The surface covered by this nanobody combined β-strands bearing hydrophobic side chains with several arginines and an acidic loop. It belonged to the target, a plasmid stabilization protein from Bacillota.

Target sequence: MMFTLRFSRQAHKFLEKQPLDVRHRIRMALLELAKNPLANRQVKRLAGTDELLRLRIGDFRVVFSIEQEELLILIIAIGNRGDIYRRL

Starting nanobody sequence: QLQLVETGGGLVKPGGSLRLSCVVSGFNVDIYAMAWVRQAPGKELEWVSSIREDFGDTYYEDSVKGRFTISTDNAKNTLYLQMSSLKPEDTAVYYCARLRLGGRTIDYWGQGTQVTVSS

This is the structural model for those sequences.
């Protein structure tokens, strides 16, 4: 069963600022996430949070949550590994 | 420390208007889904409206659609509820609430502000 991805404004704006090859690479990783988010080896739960997960894509991180009953993945933020966690 | 502080309640005649404000501190109002809920005397809590600003979502209970408008002002870190065409059945304590990320469960709410609609 495939999850539907929803992007926050921050995540959308971040992707639009990236070169096309970076944008494509991130989108492909997100499509793989949507197929089976809990089996993805690049996913870890964020320490100190109840429901936040992160996906690693090279130097990028994606912070997301799963609304299981709705089959939704909410993409809350995308950014570089050093910067992304400060806004949360 | 997380705080949600509601203001703007009061006594108003039917057909009148009020704007409720909720100043939040300790988190960014746009990141979380935010809601207004209300409780009339002797009744259960009722969802009034919610907003998930970062995702562009707004929702209204059917009885308030067209009369109430939810919004945020990120510069002031404030959630608003603009209420117009008020009716006696809108009388309640109104609470500002924050929802958990990725869910519909309230994790923080304020102390509430009383709205009374009466002749």
């Amino acid at each position: 069963m495939m999850f539907t991805l929803r992007f926050s404004r921050q995540a959308h704006k971040f992707l639009e600022k990236q070169p096309l090859d970076v944008r494509h690479r991130i989108r492909m990783a997100l499509l793989e996430l949507a197929k089976n988010p809990l089996a993805n080896r690049q996913v870890k739960r964020l320490a100190g949070t109840d429901e936040l997960l992160r996906l690693r894509i090279g130097d990028f991180r994606v912070v997301f949550s799963i609304e299981q009953e709705e089959l939704l993945i909410l993409i809350i933020a995308i950014g570089n590994r050093g910067d992304i966690y400060r806004r949360l | 420390q997380l705080q949600l502080v509601e203001t703007g309640g009061g006594l108003v005649k039917p057909g009148g208007s009020l704007r409720l404000s909720c100043v939040v501190s300790g988190f960014n109002v746009d990141i979380y889904a935010m809601a207004w809920v209300r409780q009339a005397p002797g009744k259960e809590l009722e969802w009034v409206s919610s907003i998930r600003e970062d995702f562009g979502d707004t929702y209204y209970e059917d009885s308030v659609k067209g009369r109430f408008t939810i919004s945020t002002d990120n510069a002031k870190n404030t959630l608003y509820l603009q209420m117009s065409s008020l009716k006696p059945e809108d009388t309640a304590v109104y609470y500002c609430a924050r929802l958990r990320l990725g869910g519909r469960t309230i994790d923080y709410w304020g102390q509430g502000t009383q709205v009374t609609v009466s002749s």

All structures and binding outcomes described here were computed rather than measured. Residues are numbered sequentially along each chain, without an antibody numbering scheme. Each variant was made from the incumbent, the best design so far, and its mutations were carried forward only if it ranked higher. Mutated residues always belong to the binder.

## Variant 1: positions 52 and 101

Mutating Arg52 to Leu in CDR2 and Leu101 to Phe in CDR3 sharply decreased predicted affinity. Arg52 had formed a salt bridge with target Glu67, while Leu101 had rested against target Leu52 and Ile76. The variant could not be placed reliably, and either mutation might have been responsible.

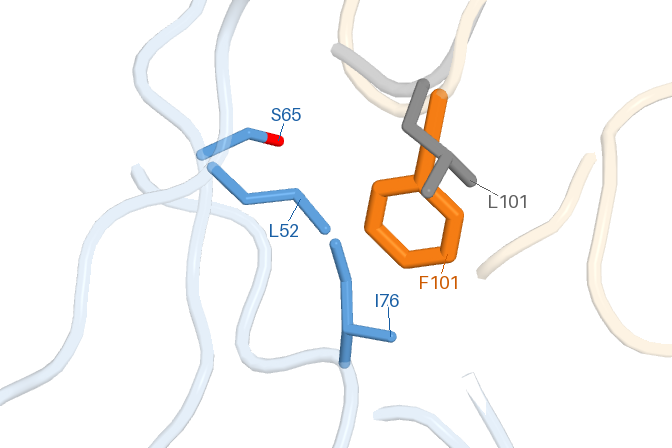
Leu101 to Phe, overlaid on the earlier pose, with the old side chain gray, the new one orange, and target Leu52, Ser65 and Ile76 blue. Throughout, dashed lines are the polar contacts of just the one model drawn; the text follows the consensus of the predictions, so the two can differ.

## Variant 2: positions 57 and 101

Asp57 to Glu in CDR2, with Leu101 to Gly, left the ranking essentially unchanged. Glu57 preserved the salt bridge to target Arg6, but glycine gave up leucine's packing. The binder shifted, losing some contacts while its Asn28 gained a hydrogen bond to the backbone of target Arg87, which may have compensated.

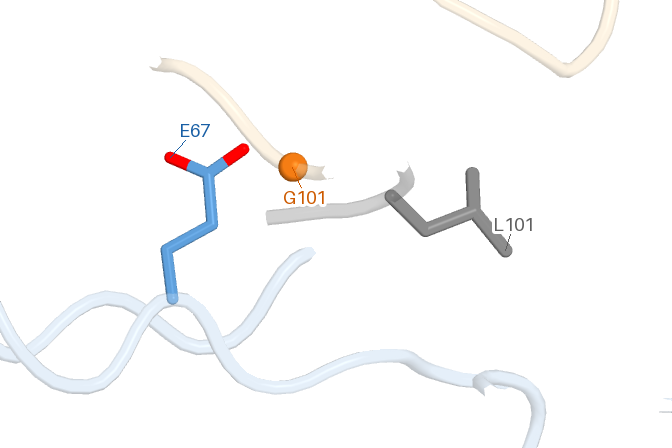
Leu101 to Gly near target Glu67, with the old binder overlaid on the new pose.

## Variant 3: positions 53 and 57

Glu53 to Trp and Asp57 to Gln, both in CDR2, made a much poorer predicted binder. The original acids had paired with target Arg9 and Arg6, respectively. No dependable pose emerged, plausibly because neutral side chains no longer complemented those positive charges.

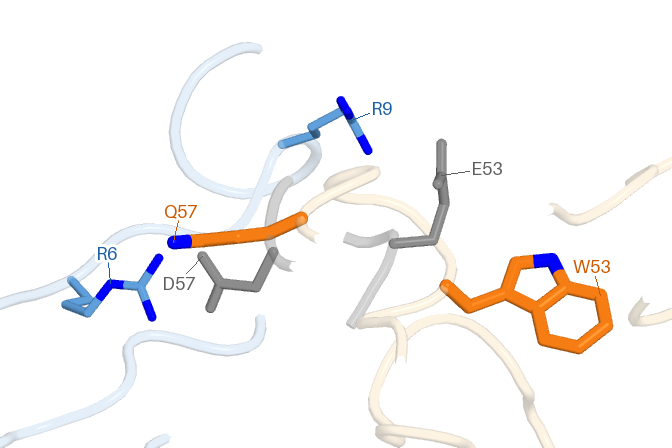
Glu53 to Trp and Asp57 to Gln, overlaid on the earlier pose beside target Arg6 and Arg9.

## Variant 4: positions 53 and 57

With Glu53 to Asp and Asp57 to Glu, the design ranked lower. Charge was conserved, yet the pose became uncertain. One side chain was shortened and the other lengthened, suggesting that pairing with the target's arginines depended on reach as well as charge.

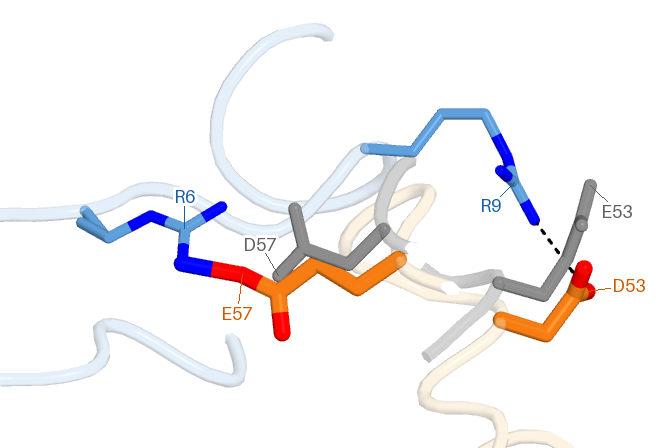
Glu53 to Asp and Asp57 to Glu, with target Arg6 and Arg9.

## Variant 5: position 101

Leu101 to Phe alone increased predicted affinity, and this variant became the incumbent. The ring kept leucine's contacts with target Leu52 and Ile76 and also reached Ser65, probably covering that largely hydrophobic patch more fully. This result pointed to Arg52 to Leu as the damaging mutation in variant 1.

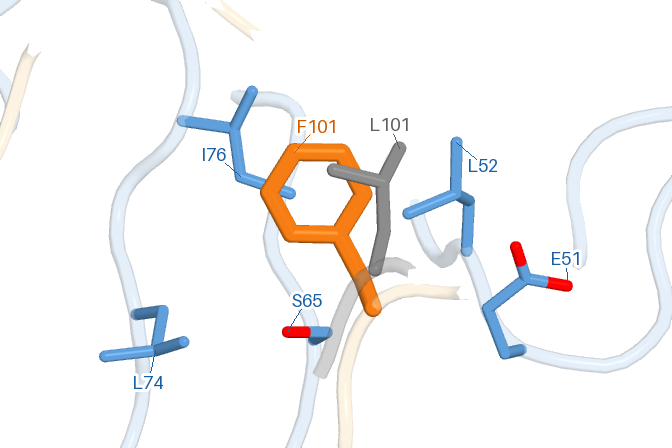
Leu101 to Phe among target Glu51, Leu52, Ser65, Leu74 and Ile76.

## Variant 6: positions 27 and 101

Phe27 to His in CDR1, paired with Phe101 to Lys, gave a poorer predicted binder. Position 27 lost a glancing contact with target Leu88. Lys101 still lay against target Leu52 but no longer against Ser65 or Ile76; a flexible, charged chain was probably a poor substitute for the ring.

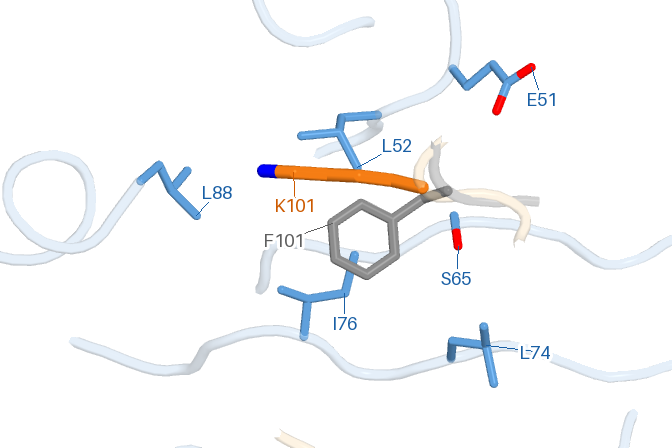
Phe101 to Lys, with target residues including Leu52, Ser65 and Ile76.

## Variant 7: positions 58 and 107

The variant carrying Thr58 to Ile in CDR2 and Asp107 to Leu in CDR3 ranked higher, and both mutations were kept. Neither residue at 58 touched the target consistently. Asp107 had sat near target Glu51, so a neutral leucine may have relieved repulsion. Binder Tyr32 and Phe101 gained packing against target Leu88 and Leu74, respectively, although binder Arg100 lost its salt bridges to target Asp50 and Glu51.

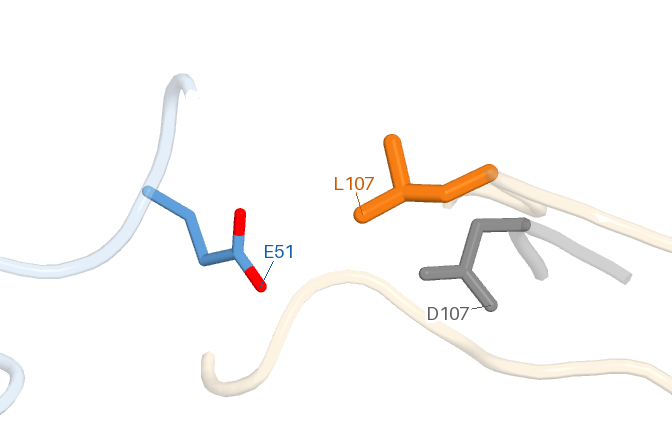
Asp107 to Leu beside target Glu51.

## Variant 8: positions 58 and 100

Reverting Ile58 to Thr while mutating Arg100 to Gly in CDR3 decreased predicted affinity. Position 58 still made no lasting contact. Arg100 had leaned on target Glu51, which glycine only grazed. Lost packing or a floppier loop could explain the decline, though the reversion may have contributed.

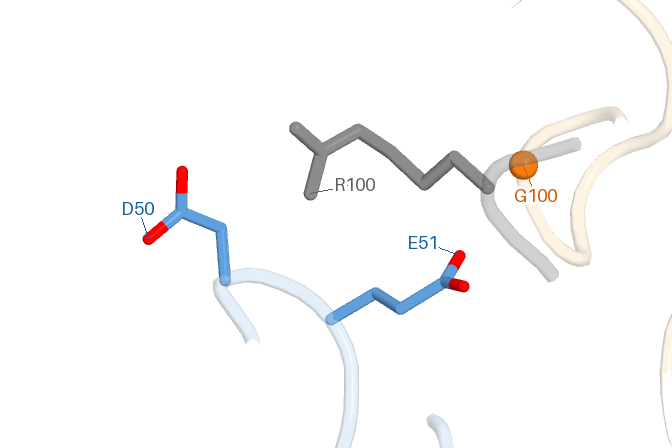
Arg100 to Gly beside target Asp50 and Glu51.

## Variant 9: position 32

Tyr32 to Lys in CDR1 ranked far lower. Tyrosine had packed against target Leu88, and with lysine no reliable pose was found. Because this mutation came alone, it suggested that the site favored a ring over a positive charge.

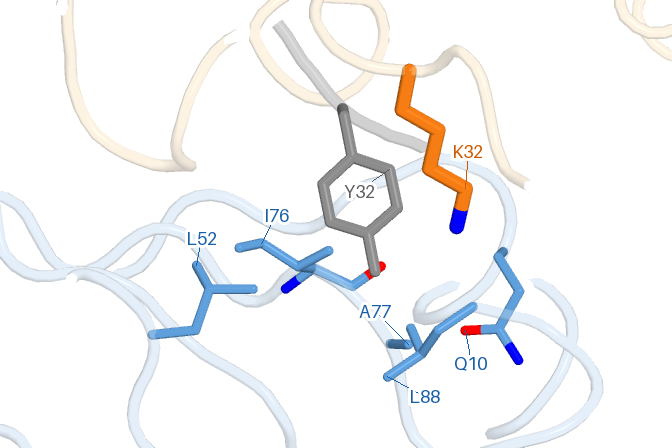
Tyr32 to Lys, overlaid on the earlier pose near target Gln10, Leu52, Ile76, Ala77 and Leu88.

## Variant 10: positions 31 and 102

Ile31 to Phe in CDR1 and Gly102 to Ser in CDR3 produced a better predicted binder, the new incumbent. Isoleucine had contacted target Leu88, whereas the broader ring also reached Gln10 and Arg87. Ser102 hydrogen-bonded to target Ser65 and packed against Glu67, residues that glycine had only brushed. Binder Asp54 also gained contacts along target Ser8 to Gln10. Either mutation, or both, could have supplied the gain.

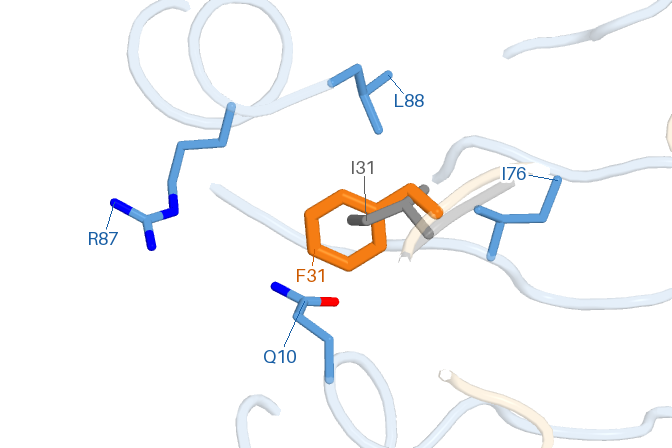
Ile31 to Phe among target Gln10, Ile76, Arg87 and Leu88.

## Variant 11: positions 57 and 100

Predicted affinity fell steeply with Asp57 to Tyr and Arg100 to Trp. Tyrosine could not maintain the salt bridge to target Arg6, and binder Asp54 lost some of its new contacts. Trp100 lay against target Asp50 and Glu51, but offered that acidic loop no complementary charge.

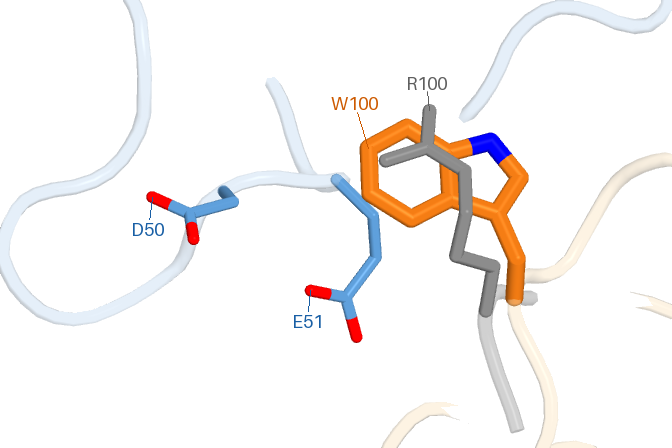
Arg100 to Trp beside target Asp50 and Glu51.

## Variant 12: positions 53 and 100

Glu53 to Pro with Arg100 to Ser ranked lower. Proline, which has neither a carboxylate nor a backbone NH, lost the salt bridge and backbone hydrogen bond to target Arg9. The short Ser100 scarcely reached target Glu51, so either position could have contributed.

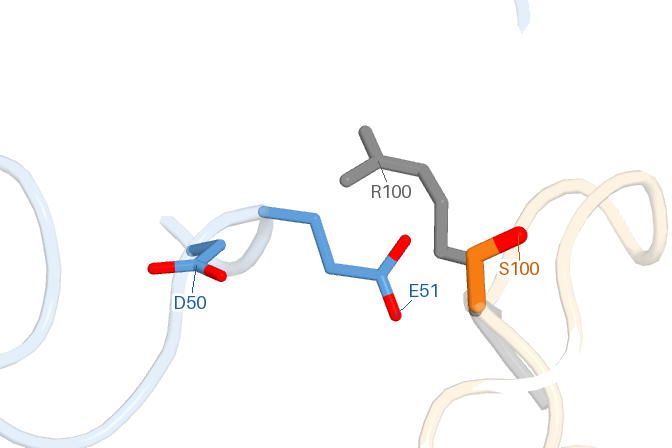
Arg100 to Ser near target Asp50 and Glu51.

## Variant 13: positions 57 and 102

Combining Asp57 to Glu with Ser102 to Gly yielded a far poorer predicted binder. Glu57 still paired with target Arg6, but glycine lost the hydrogen bond to target Ser65 and most contact with Glu67. Binder Phe101 also lost its backbone hydrogen bond to target Glu51. The contacts pointed toward position 102, although Glu57 was never tested alone.

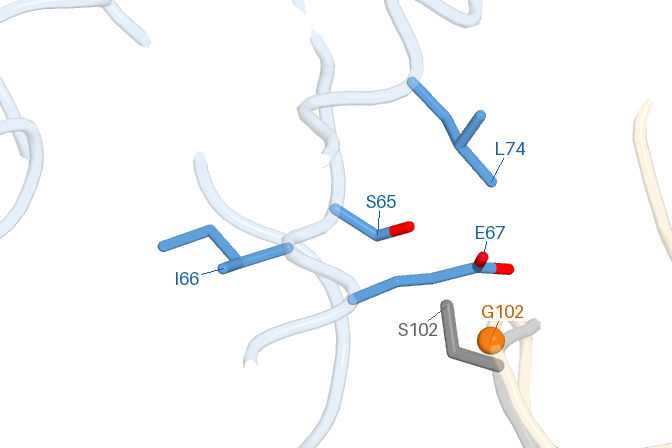
Ser102 to Gly, with target Ser65, Ile66, Glu67 and Leu74.

## Variant 14: positions 55 and 100

Phe55 to Leu in CDR2, together with Arg100 to Asn, greatly decreased predicted affinity. Phe55 had nestled among target Arg6, Phe7, Ser8, Leu74 and Ile76. Leucine may have been too small for that site, but without a trustworthy pose, and with Arg100 also replaced, this remained a guess.

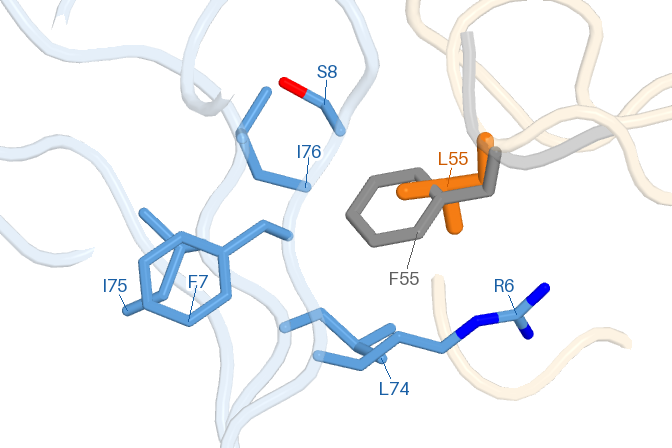
Phe55 to Leu among target Arg6, Phe7, Ser8, Leu74, Ile75 and Ile76.

## Variant 15: positions 52 and 101

Arg52 to Lys and Phe101 to Tyr ranked about level with the incumbent, which stayed in place. Lysine kept the salt bridge to target Glu67 without sitting close to Arg6. Tyrosine retained the ring's packing and added target Leu52, though the backbone hydrogen bond to Glu51 was absent. Preserving charge and aromatic character apparently sufficed.

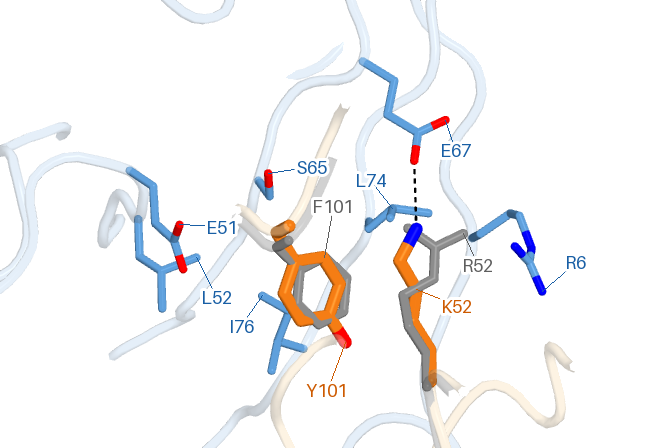
Arg52 to Lys and Phe101 to Tyr, with target residues including Arg6, Leu52, Ser65 and Glu67.

## Variant 16: positions 98 and 99

Arg98 to Ser and Leu99 to Ile, both in CDR3, lowered predicted affinity. Only faint contacts with target Thr49 and Glu51 disappeared, and binder Arg100 even regained a salt bridge to Glu51. The contacts did not explain this result.

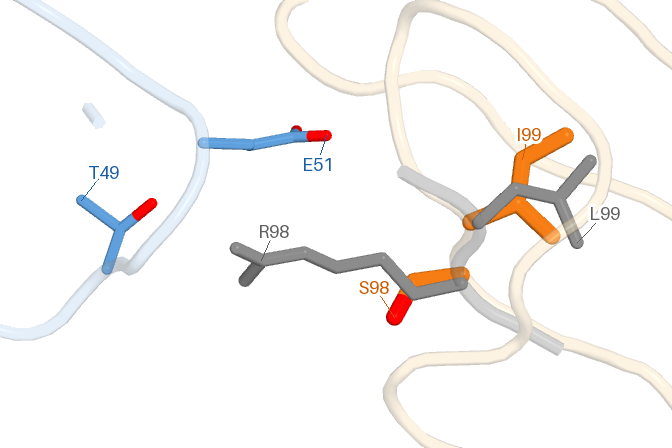
Arg98 to Ser and Leu99 to Ile near target Thr49 and Glu51.

## Variant 17: positions 27 and 55

With Phe27 to Glu and Phe55 to Gln, the design ranked much lower. It had no convincing pose. Phe27 had been peripheral to the interface, so placing a polar amide in Phe55's partly hydrophobic site seemed the likelier cause.

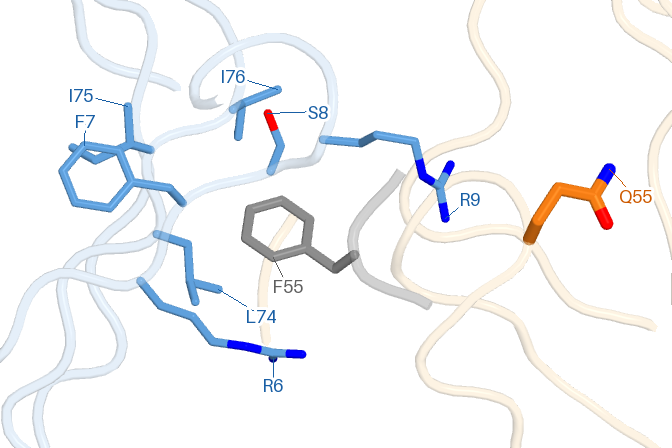
Phe55 to Gln, overlaid on the earlier pose beside target Arg6 through Arg9 and Leu74 through Ile76.

## Variant 18: positions 55 and 100

Phe55 to Val plus Arg100 to Lys made a much poorer predicted binder. Its placement was unresolved. Lysine conserved the charge at 100, so suspicion fell mainly on valine, which was probably too short to replace the ring's packing.

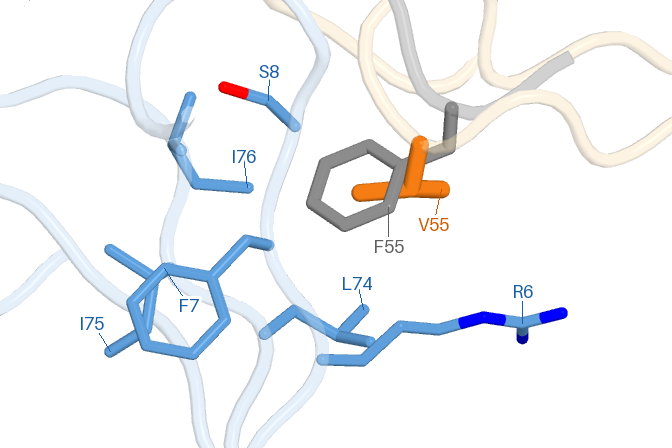
Phe55 to Val among target Arg6, Phe7, Ser8, Leu74, Ile75 and Ile76.

## Variant 19: position 101

Reverting Phe101 to Leu sharply decreased predicted affinity. Leucine kept the backbone hydrogen bond to target Glu51 and packed there, abandoning target Ser65, Leu74 and Ile76. The loss exceeded the gain in variant 5, suggesting that the interface had come to depend more on the ring.

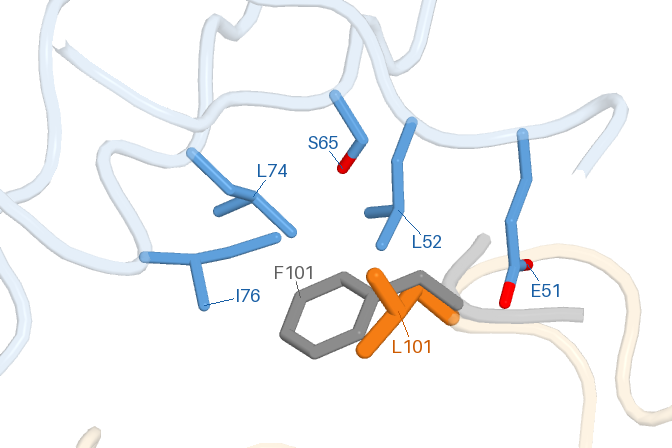
Phe101 to Leu among target Glu51, Leu52, Ser65, Leu74 and Ile76.

## The final design

Variant 10 was the best overall and ranked far higher than the start. It carried Ile31 to Phe, Thr58 to Ile, Leu101 to Phe, Gly102 to Ser and Asp107 to Leu.

Final sequence: QLQLVETGGGLVKPGGSLRLSCVVSGFNVDFYAMAWVRQAPGKELEWVSSIREDFGDIYYEDSVKGRFTISTDNAKNTLYLQMSSLKPEDTAVYYCARLRFSGRTILYWGQGTQVTVSS

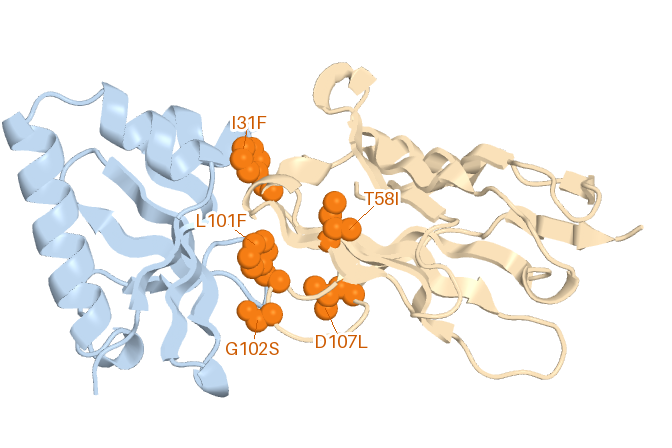
The final complex, with the target pale blue, the binder pale orange and side chains that differ from the start as orange spheres.

## What the target wants

The predictions favored aromatic binder residues over the target's hydrophobic patches: Phe55 and Phe101 against the strand bearing Leu74 and Ile76, and Phe31 and Tyr32 against Leu88. Single mutations supported this at 32 and 101, whereas the evidence at 31 and 55 came from pairs.

Around the rings, they favored matched polar groups: binder Glu53 and Asp54 at target Arg9, binder Asp57 at target Arg6, a positive residue at 52 facing target Glu67, and binder Ser102 hydrogen-bonding to target Ser65. Lys52 and Tyr101 were tolerated together. Beside the acidic loop, the preferred designs kept Arg100 and had a neutral residue at 107, although neither position was tested alone.

The changes to avoid, by these predictions, were lysine in place of the rings at 32 or 101, smaller or polar side chains at 55, and removal of the charges at 52, 53 or 57. Even exchanging the acids at 53 and 57 was disfavored, so side-chain length appeared to matter alongside charge.